The target was hemerythrin from Protostomia: MGFPIPDPYCWDTSFRTFYTIIDDEHKTLFNGIFLLTKKDDTDGLNELRRCTGKHFLNEENLMLASQYAGYDEHKAAHTEFIRRLDSWDGDLTYAKKWLVDHIKTIDFKYRGKI

The starting design was a 68-residue, three-helix minibinder: MSLEEQLEAVSLEMQEILAAFDLENEDKHGGNPEAMARLKKEDPALYAKFQRLLRRYRRIFRRWEAQQ

Predicted starting complex, target first:
């Protein structure tokens, strides 16, 4: 059982965390994945990887600065997604579902705490 | 401002503090687990400001949550 995957694949207000920079970075990740669904090439993958790394760094720094109890579990999820991008097999269904589920389950746990 | 806009504004101030401090960091991947201890030691006033922003954010969020 999962969350609805937007079609077209795009951020909407149901994904708001109420952290300005985080929400803006999420919009960029939605766009990066969407572009890969149109053309799965090395340039698009490299750009998604770069944006993902920057986003995870910013999010993790905020969690650490706030002494967020869920940091270790959250970072583990980030590490696994990075591993899949670094060993990319073209599974766009996985990437689309991962981002939606990650935001609405794992990210939403930190709202109001970090 | 709405509660959502207040939350977003406070979050921006918090992340701007972290971004300014992290500019001196060489952490290549993931967050720096010692960053807040360094901030507290090196700039206690900015550390105190971050802690006030965090408490304010939590307070505004509880108000937002109560309206849902």
């Amino acid at each position: 059982m999962g969350f609805p995957i937007p079609d077209p694949y795009c951020w909407d207000t149901s994904f708001r965390t109420f952290y300005t920079i985080i929400d803006d970075e999420h919009k960029t990740l939605f766009n990066g994945i969407f572009l890969l669904t149109k053309k799965d090439d090395t340039d698009g993958l490299n750009e998604l990887r770069r944006c993902t790394g920057k986003h995870f760094l910013n999010e993790e720094n905020l969690m650490l600065a706030s002494q967020y109890a869920g940091y270790d579990e959250h970072k583990a999820a980030h590490t696994e997604f990075i591993r899949r991008l670094d060993s990319w097999d073209g599974d766009l269904t996985y990437a689309k579902k991962w981002l939606v589920d990650h935001i609405k389950t794992i990210d939403f746990k930190y709202r109001g705490k970090i | 401002m709405s509660l959502e806009e207040q939350l977003e504004a406070v979050s921006l101030e918090m992340q701007e503090i972290l971004a300014a401090f992290d500019l001196e960091n060489e952490d290549k991947h993931g967050g720096n687990p010692e960053a807040m201890a360094r901030l507290k030691k090196e700039d206690p006033a900015l550390y105190a400001k971050f802690q006030r922003l965090l408490r304010r954010y939590r307070r505004i969020f509880r108000r937002w949550e109560a309206q849902q």

The site combined the target's R16 to I21 stretch, a helical patch around L62, A65 and S66, and the C-terminal tail, R111 to I114. Binder helix 1 ran along the first stretch to the patch, M36 of helix 2 rested on target A65, and helix 3 reached the tail and the target's aromatic pair, F18 and Y19. All structures and outcomes here were computed, and none was checked in the lab.

Round 1 changed the binder by N32->Q and Y57->F, and scored far below the start. The hydroxyl of binder Y57, on helix 3, had hydrogen-bonded to the backbone of target F18. Phenylalanine still lay against target Y19 and G112 but could not make that bond, which plausibly contributed. Binder loop residue 32 only grazed the target in either form.

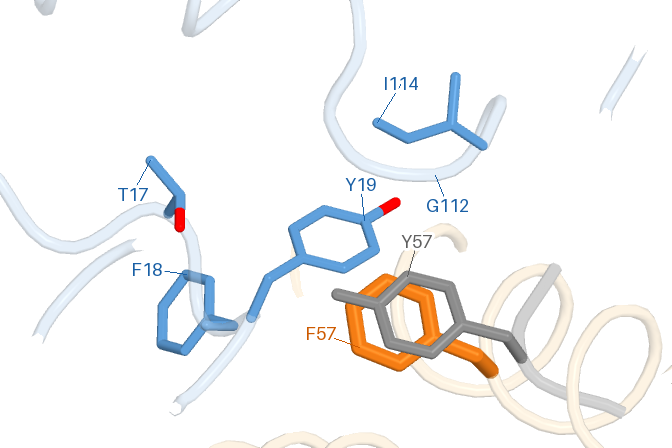
Y57->F near target F18, Y19 and G112, with the old side chain in gray, the new one in orange and target residues in blue. Only one of the repeated predictions is pictured each time, with dashes for its possible hydrogen bonds; only those that persist from model to model count as bonds in the text.

Round 2 paired M14->Q with Y57->E and was predicted to be deleterious. Binder E57 traded the bond to target F18 for bonds to Y19 and the backbone of G112 and K113, while binder Q14 reached the backbone of target I114. However, binder E8 and S11 lost their hydrogen bonds to target T20, suggesting that the new tail contacts came at the expense of helix 1.

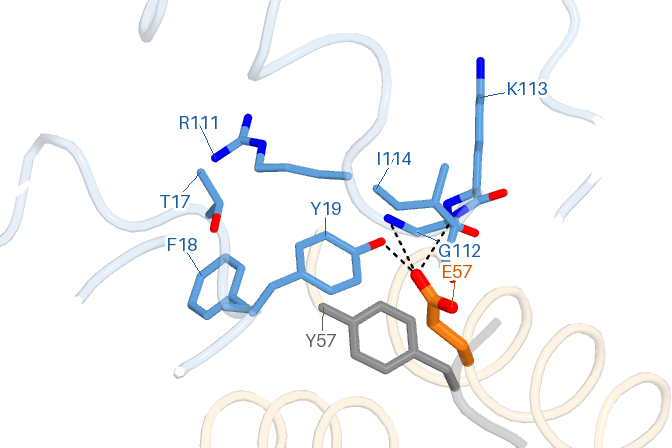
Y57->E among target F18, Y19, G112 and K113.

In round 3, L7->Y with Y57->F scored far below the start. The binder shifted: both new rings settled by target N58, away from F18, and binder E8 lost its salt bridge to target R16. Enlarging one neighbor of target F18 while removing another's hydroxyl may have unseated this end of the interface.

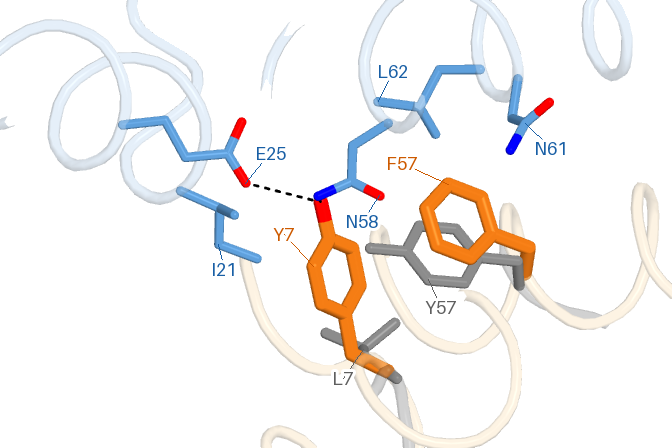
Y57->F and L7->Y by target N58, N61 and L62, with the old binder laid onto the new pose.

Round 4 combined S11->N, F50->R and R58->K, and was predicted to be strongly deleterious. The binder could not be placed reliably, so only the old contacts offered clues. Binder S11 had fitted against target Y19 and bonded to the T20 backbone, F50 had covered target A65, and R58 had bonded to the backbone of target K113. Crowding at 11 or charge at 50 could have been responsible.

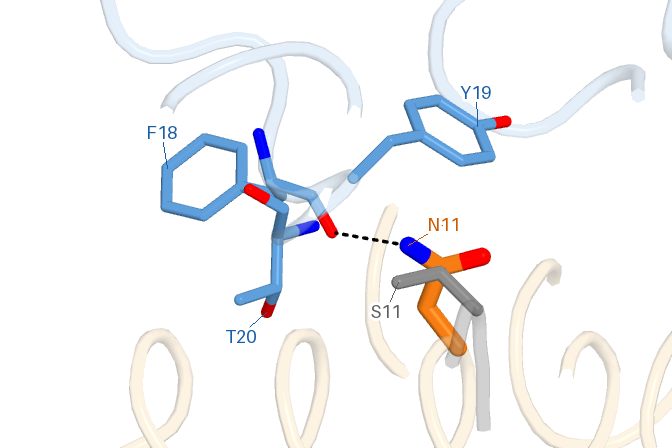
S11->N beside target F18, Y19 and T20.

S11->E and P33->Y, in round 5, scored far below the start, again without a dependable pose. Binder P33, on helix 2, had only brushed target L64. The likelier cause was therefore the long, charged glutamate replacing a small serine close to the target backbone, though the two changes were not separated.

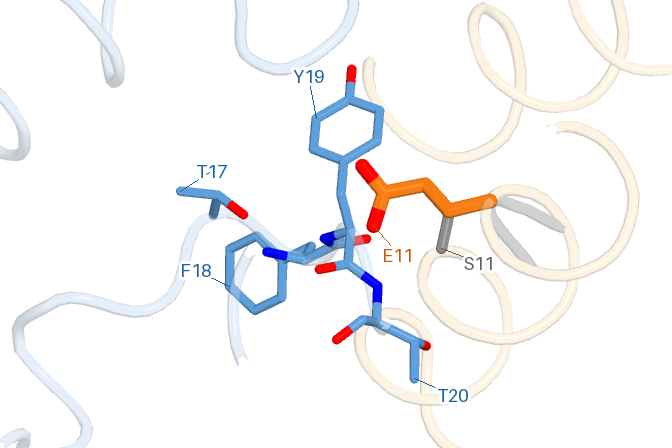
S11->E near target Y19 and T20, with the variant laid onto the earlier design's pose.

Round 6 tried E8->T, Y57->E and F61->T, a set predicted to be highly deleterious. No trustworthy complex emerged. The changes removed the binder's salt bridge partner for target R16 and two rings that had covered target Y19, R111 and G112, perhaps too much nonpolar surface to give up. The starting design remained the best so far.

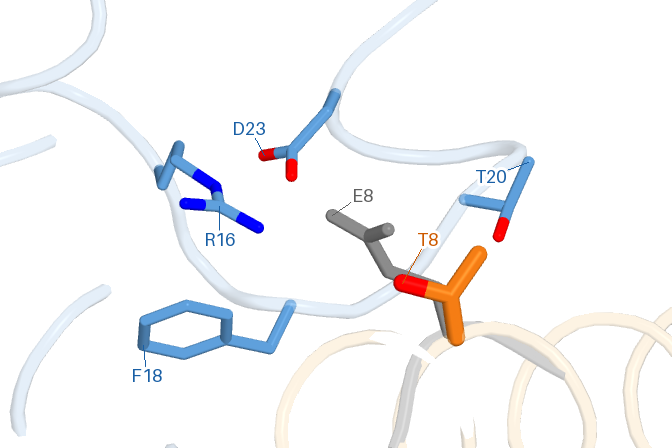
E8->T near target R16, F18, T20 and D23, with the variant superimposed on the earlier pose.

Round 7 introduced Q15->E and R58->K, and scored above the start. On helix 1, binder Q15 had simply leaned on target I21 and L62, whereas E15 hydrogen-bonded to the backbone of target T20, I21 and I22. The first turn of a helix exposes NH groups that suit a carboxylate, so helix capping was a likely explanation. Binder K58 touched target K113 without the arginine's backbone bond. Both changes were carried forward.

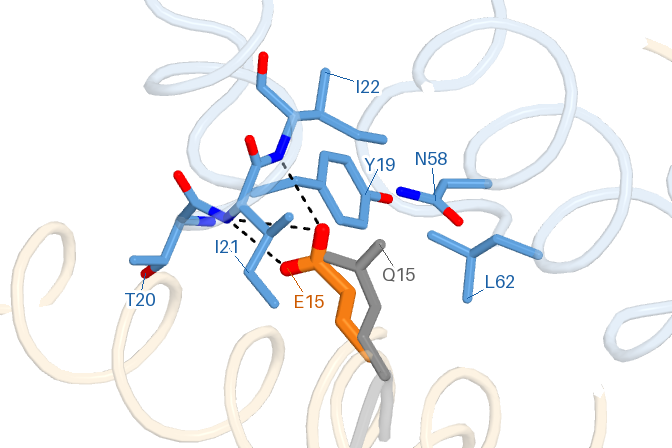
Q15->E beside target T20, I21 and I22.

In round 8, L7->A and Y57->H scored below the best design so far. Binder H57 preserved the bond to the backbone of target F18 but no longer covered G112, and binder A7 hardly reached the F18 ring. Keeping that hydrogen bond was apparently not enough when the surrounding packing thinned.

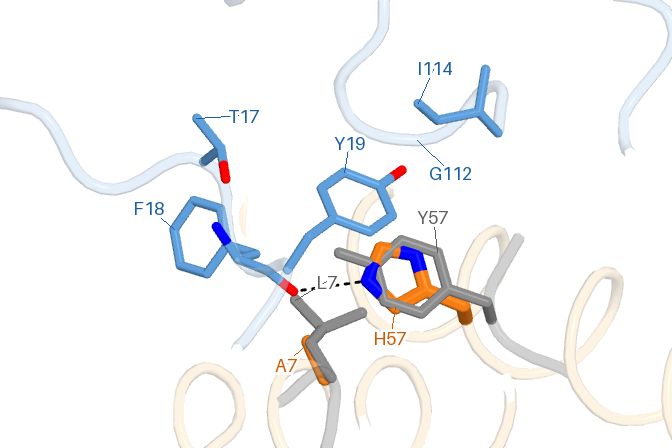
Y57->H and L7->A around target F18, Y19 and G112.

The round 9 changes, E15->D and Y57->R, were predicted to be strongly deleterious and left the pose uncertain. Aspartate kept the charge but, being one carbon shorter, may have fallen short of the target's T20 to I22 backbone. Arginine meanwhile put a flexible cation where a ring had lain on target Y19.

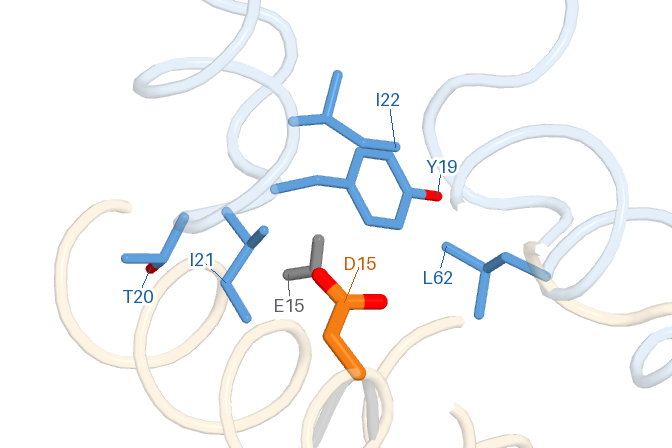
E15->D near target T20, I21 and I22, with the variant placed on the earlier pose.

Round 10 made three changes in helix 1, E8->H, L12->K and M14->N, and scored far below the best design so far. There was no reliable complex to inspect. Binder E8 had paired with target R16, L12 had rested on target T20 and I21, and M14 had been peripheral. A charge beside target I21, or a helix weakened by asparagine, might have contributed.

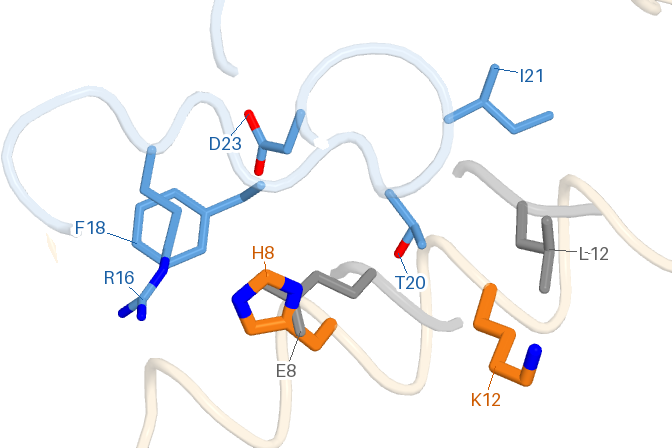
E8->H and L12->K near target R16, T20 and I21.

Round 11 brought G31->A, N32->D and M36->H, together predicted to be beneficial. In the binder's loop, A31 kept a backbone bond to target E60 and added packing against E60 and N61. On helix 2, M36 had contacted only target A65, while H36 also lay against L64 and hydrogen-bonded to N61. Binder residue 32 gave up its own bond to target N61. Broader coverage of this target helix probably outweighed that loss, and all three changes were kept.

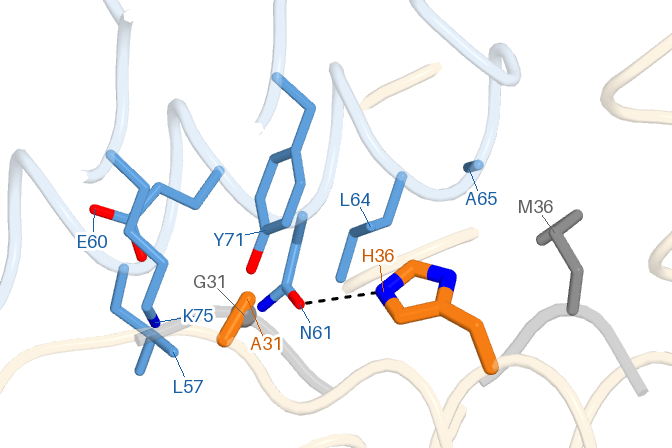
G31->A and M36->H against target E60, N61, L64 and A65.

In round 12, L7->A, S11->G and L54->K scored far below that design. Binder A7 still touched target F18, but G11 lost the serine's packing on target Y19 and its bond to T20. Binder K54 bonded to the backbone of target S66 while abandoning the leucine's contact with I114. Lost packing and glycine's poor helix propensity were both plausible causes.

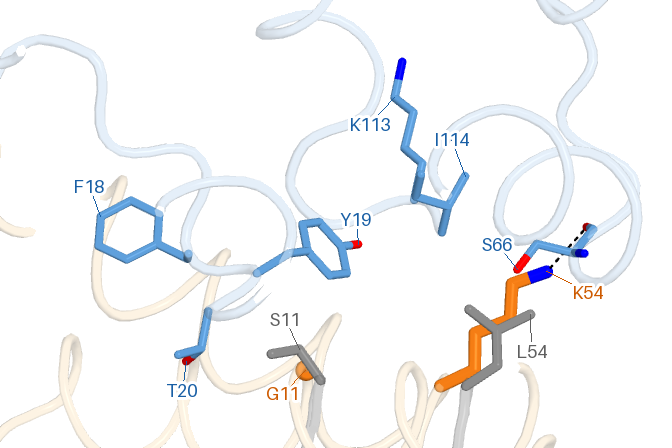
L54->K and S11->G with target Y19, T20, S66 and I114.

Round 13 tested L12->Y with Y57->W, and the prediction was strongly deleterious. Binder W57 covered target F18, Y19 and G112 but lacked the backbone hydrogen bond, and binder Y12 kept target T20 while losing I21. The larger rings seemed to fit less precisely than the residues they replaced.

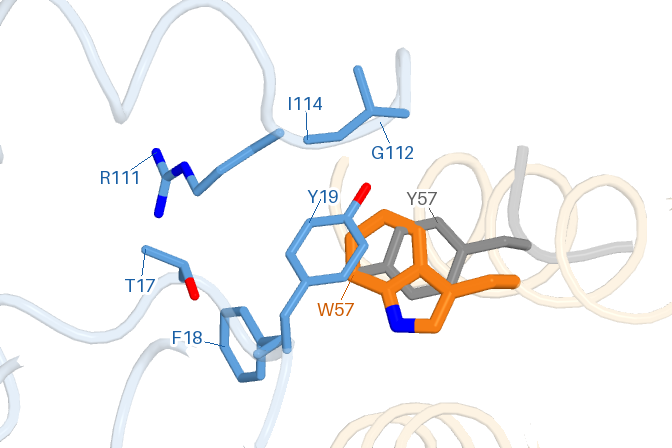
Y57->W beside target F18, Y19 and G112.

With E8->N and F50->Q, round 14 scored above the best design so far. Binder E8 had formed a salt bridge with target R16, but also sat near the like charge of target D23. Neutral N8 kept the backbone bond to target T20, and binder E4 took over the salt bridge, so relief of repulsion was a reasonable reading. Binder Q50 largely withdrew from target L62 and A65, and binder H29 gained a bond to target R49. Neither change was isolated, and both went forward.

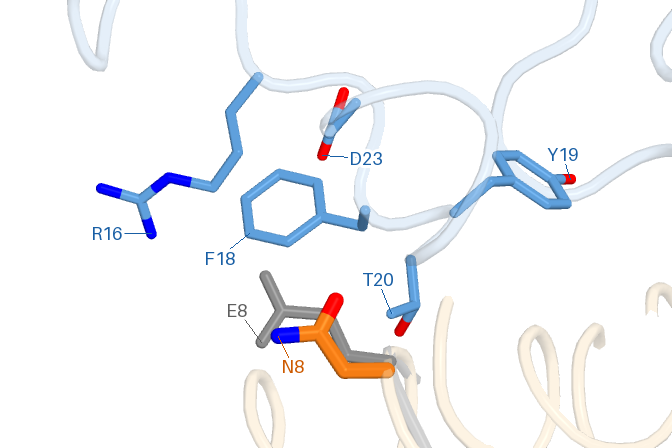
E8->N among target R16, T20 and D23.

Round 15 combined N8->H, A9->Y and G30->D, and scored far below the round 14 design. Binder H8 added contacts with target R16, F18 and T20, D30 formed a salt bridge with target K75, and Y9 found no stable partner. These contacts did not explain the drop. The binder's loop may have been disturbed, since L23, E24 and H29 lost contacts with target N61, L57 and R49, respectively.

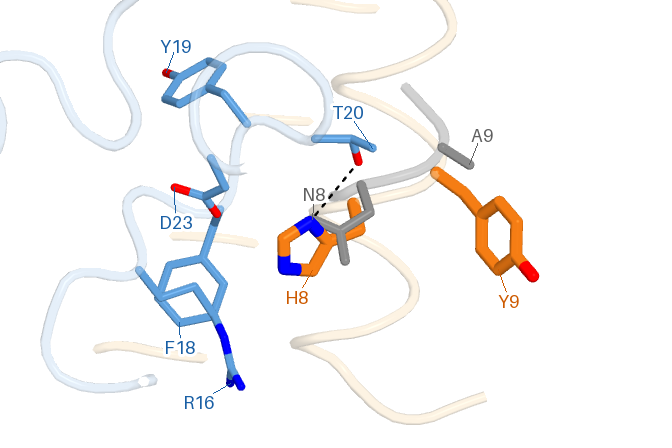
N8->H and A9->Y near target R16, F18 and T20.

For round 16, E24->G, Y57->K and K58->R were predicted to be highly deleterious. Binder G24 lost the glutamate's packing on target L57. Binder K57 left target F18 and Y19 and bonded to the I114 backbone, and binder R58 only skimmed the tail. Binder S11 and E15 also lost bonds to target T20 and I22, hinting at a disturbance that spread to helix 1.

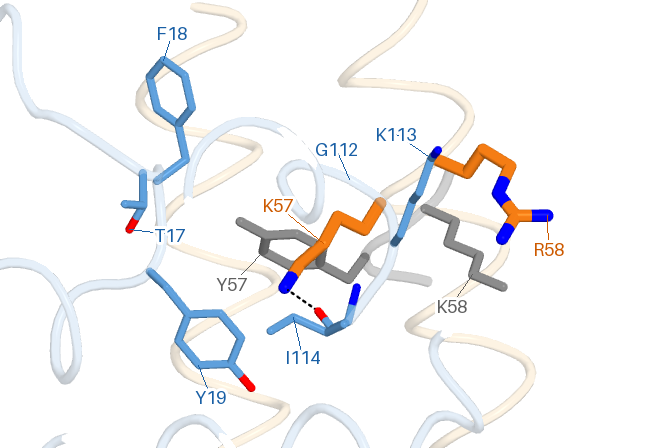
Y57->K and K58->R with target Y19, G112, K113 and I114.

Round 17 made L7->F, E15->M and F61->I, which scored far below the best design so far. Binder M15 touched target I21 but could not replace the carboxylate's backbone bonds. The binder moved, with F7 scarcely reaching target F18 and I61 lying on target F18 and Y19 instead of the tail. This was consistent with E15 acting as an anchor, although the other changes could have contributed.

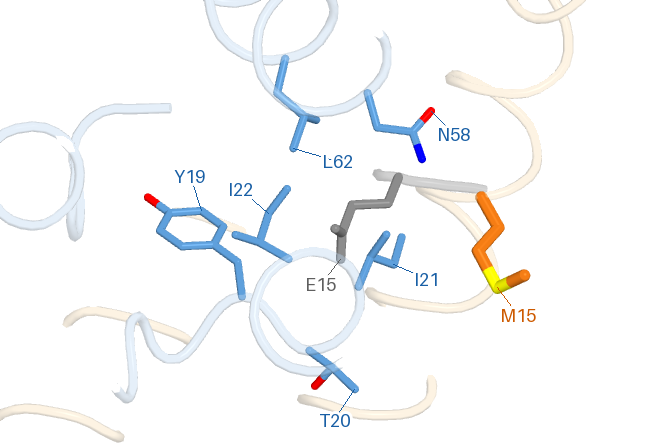
E15->M beside target T20, I21 and I22.

The best design overall came from round 14 and scored far above the start, with a confidently predicted interface. It carried E8->N, Q15->E, G31->A, N32->D, M36->H, F50->Q and R58->K.

Its sequence was: MSLEEQLNAVSLEMEEILAAFDLENEDKHGADPEAHARLKKEDPALYAKQQRLLRRYKRIFRRWEAQQ

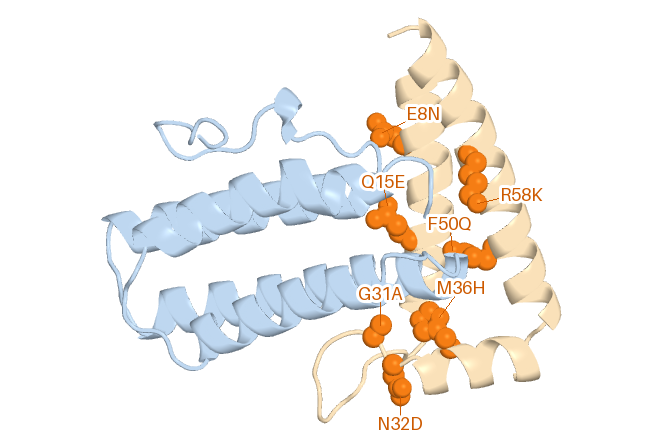
The final complex, with the target in pale blue, the binder in pale orange and side chains that differ from the start as orange spheres.

Since the changes always came in groups, the preferences at single positions are inferences. The predictions favored a binder that satisfied the target's exposed backbone: glutamate at 15 for target T20 to I22, a small serine at 11 for target T20, and tyrosine at 57, which bonded to target F18 while covering Y19 and G112. Around these, the favored designs kept nonpolar packing, with binder L7 and W64 on target F18, L12 on target I21, and L54 and F61 on the tail. The predictions also favored a neutral asparagine at 8 near target D23, and alanine at 31 with histidine at 36 against the helix bearing target E60 and N61.

They disfavored every combination that replaced binder Y57 or S11, shortened or neutralized E15, or swapped out L7 or L12. New hydrogen bonds and salt bridges did not rescue variants that gave up those residues.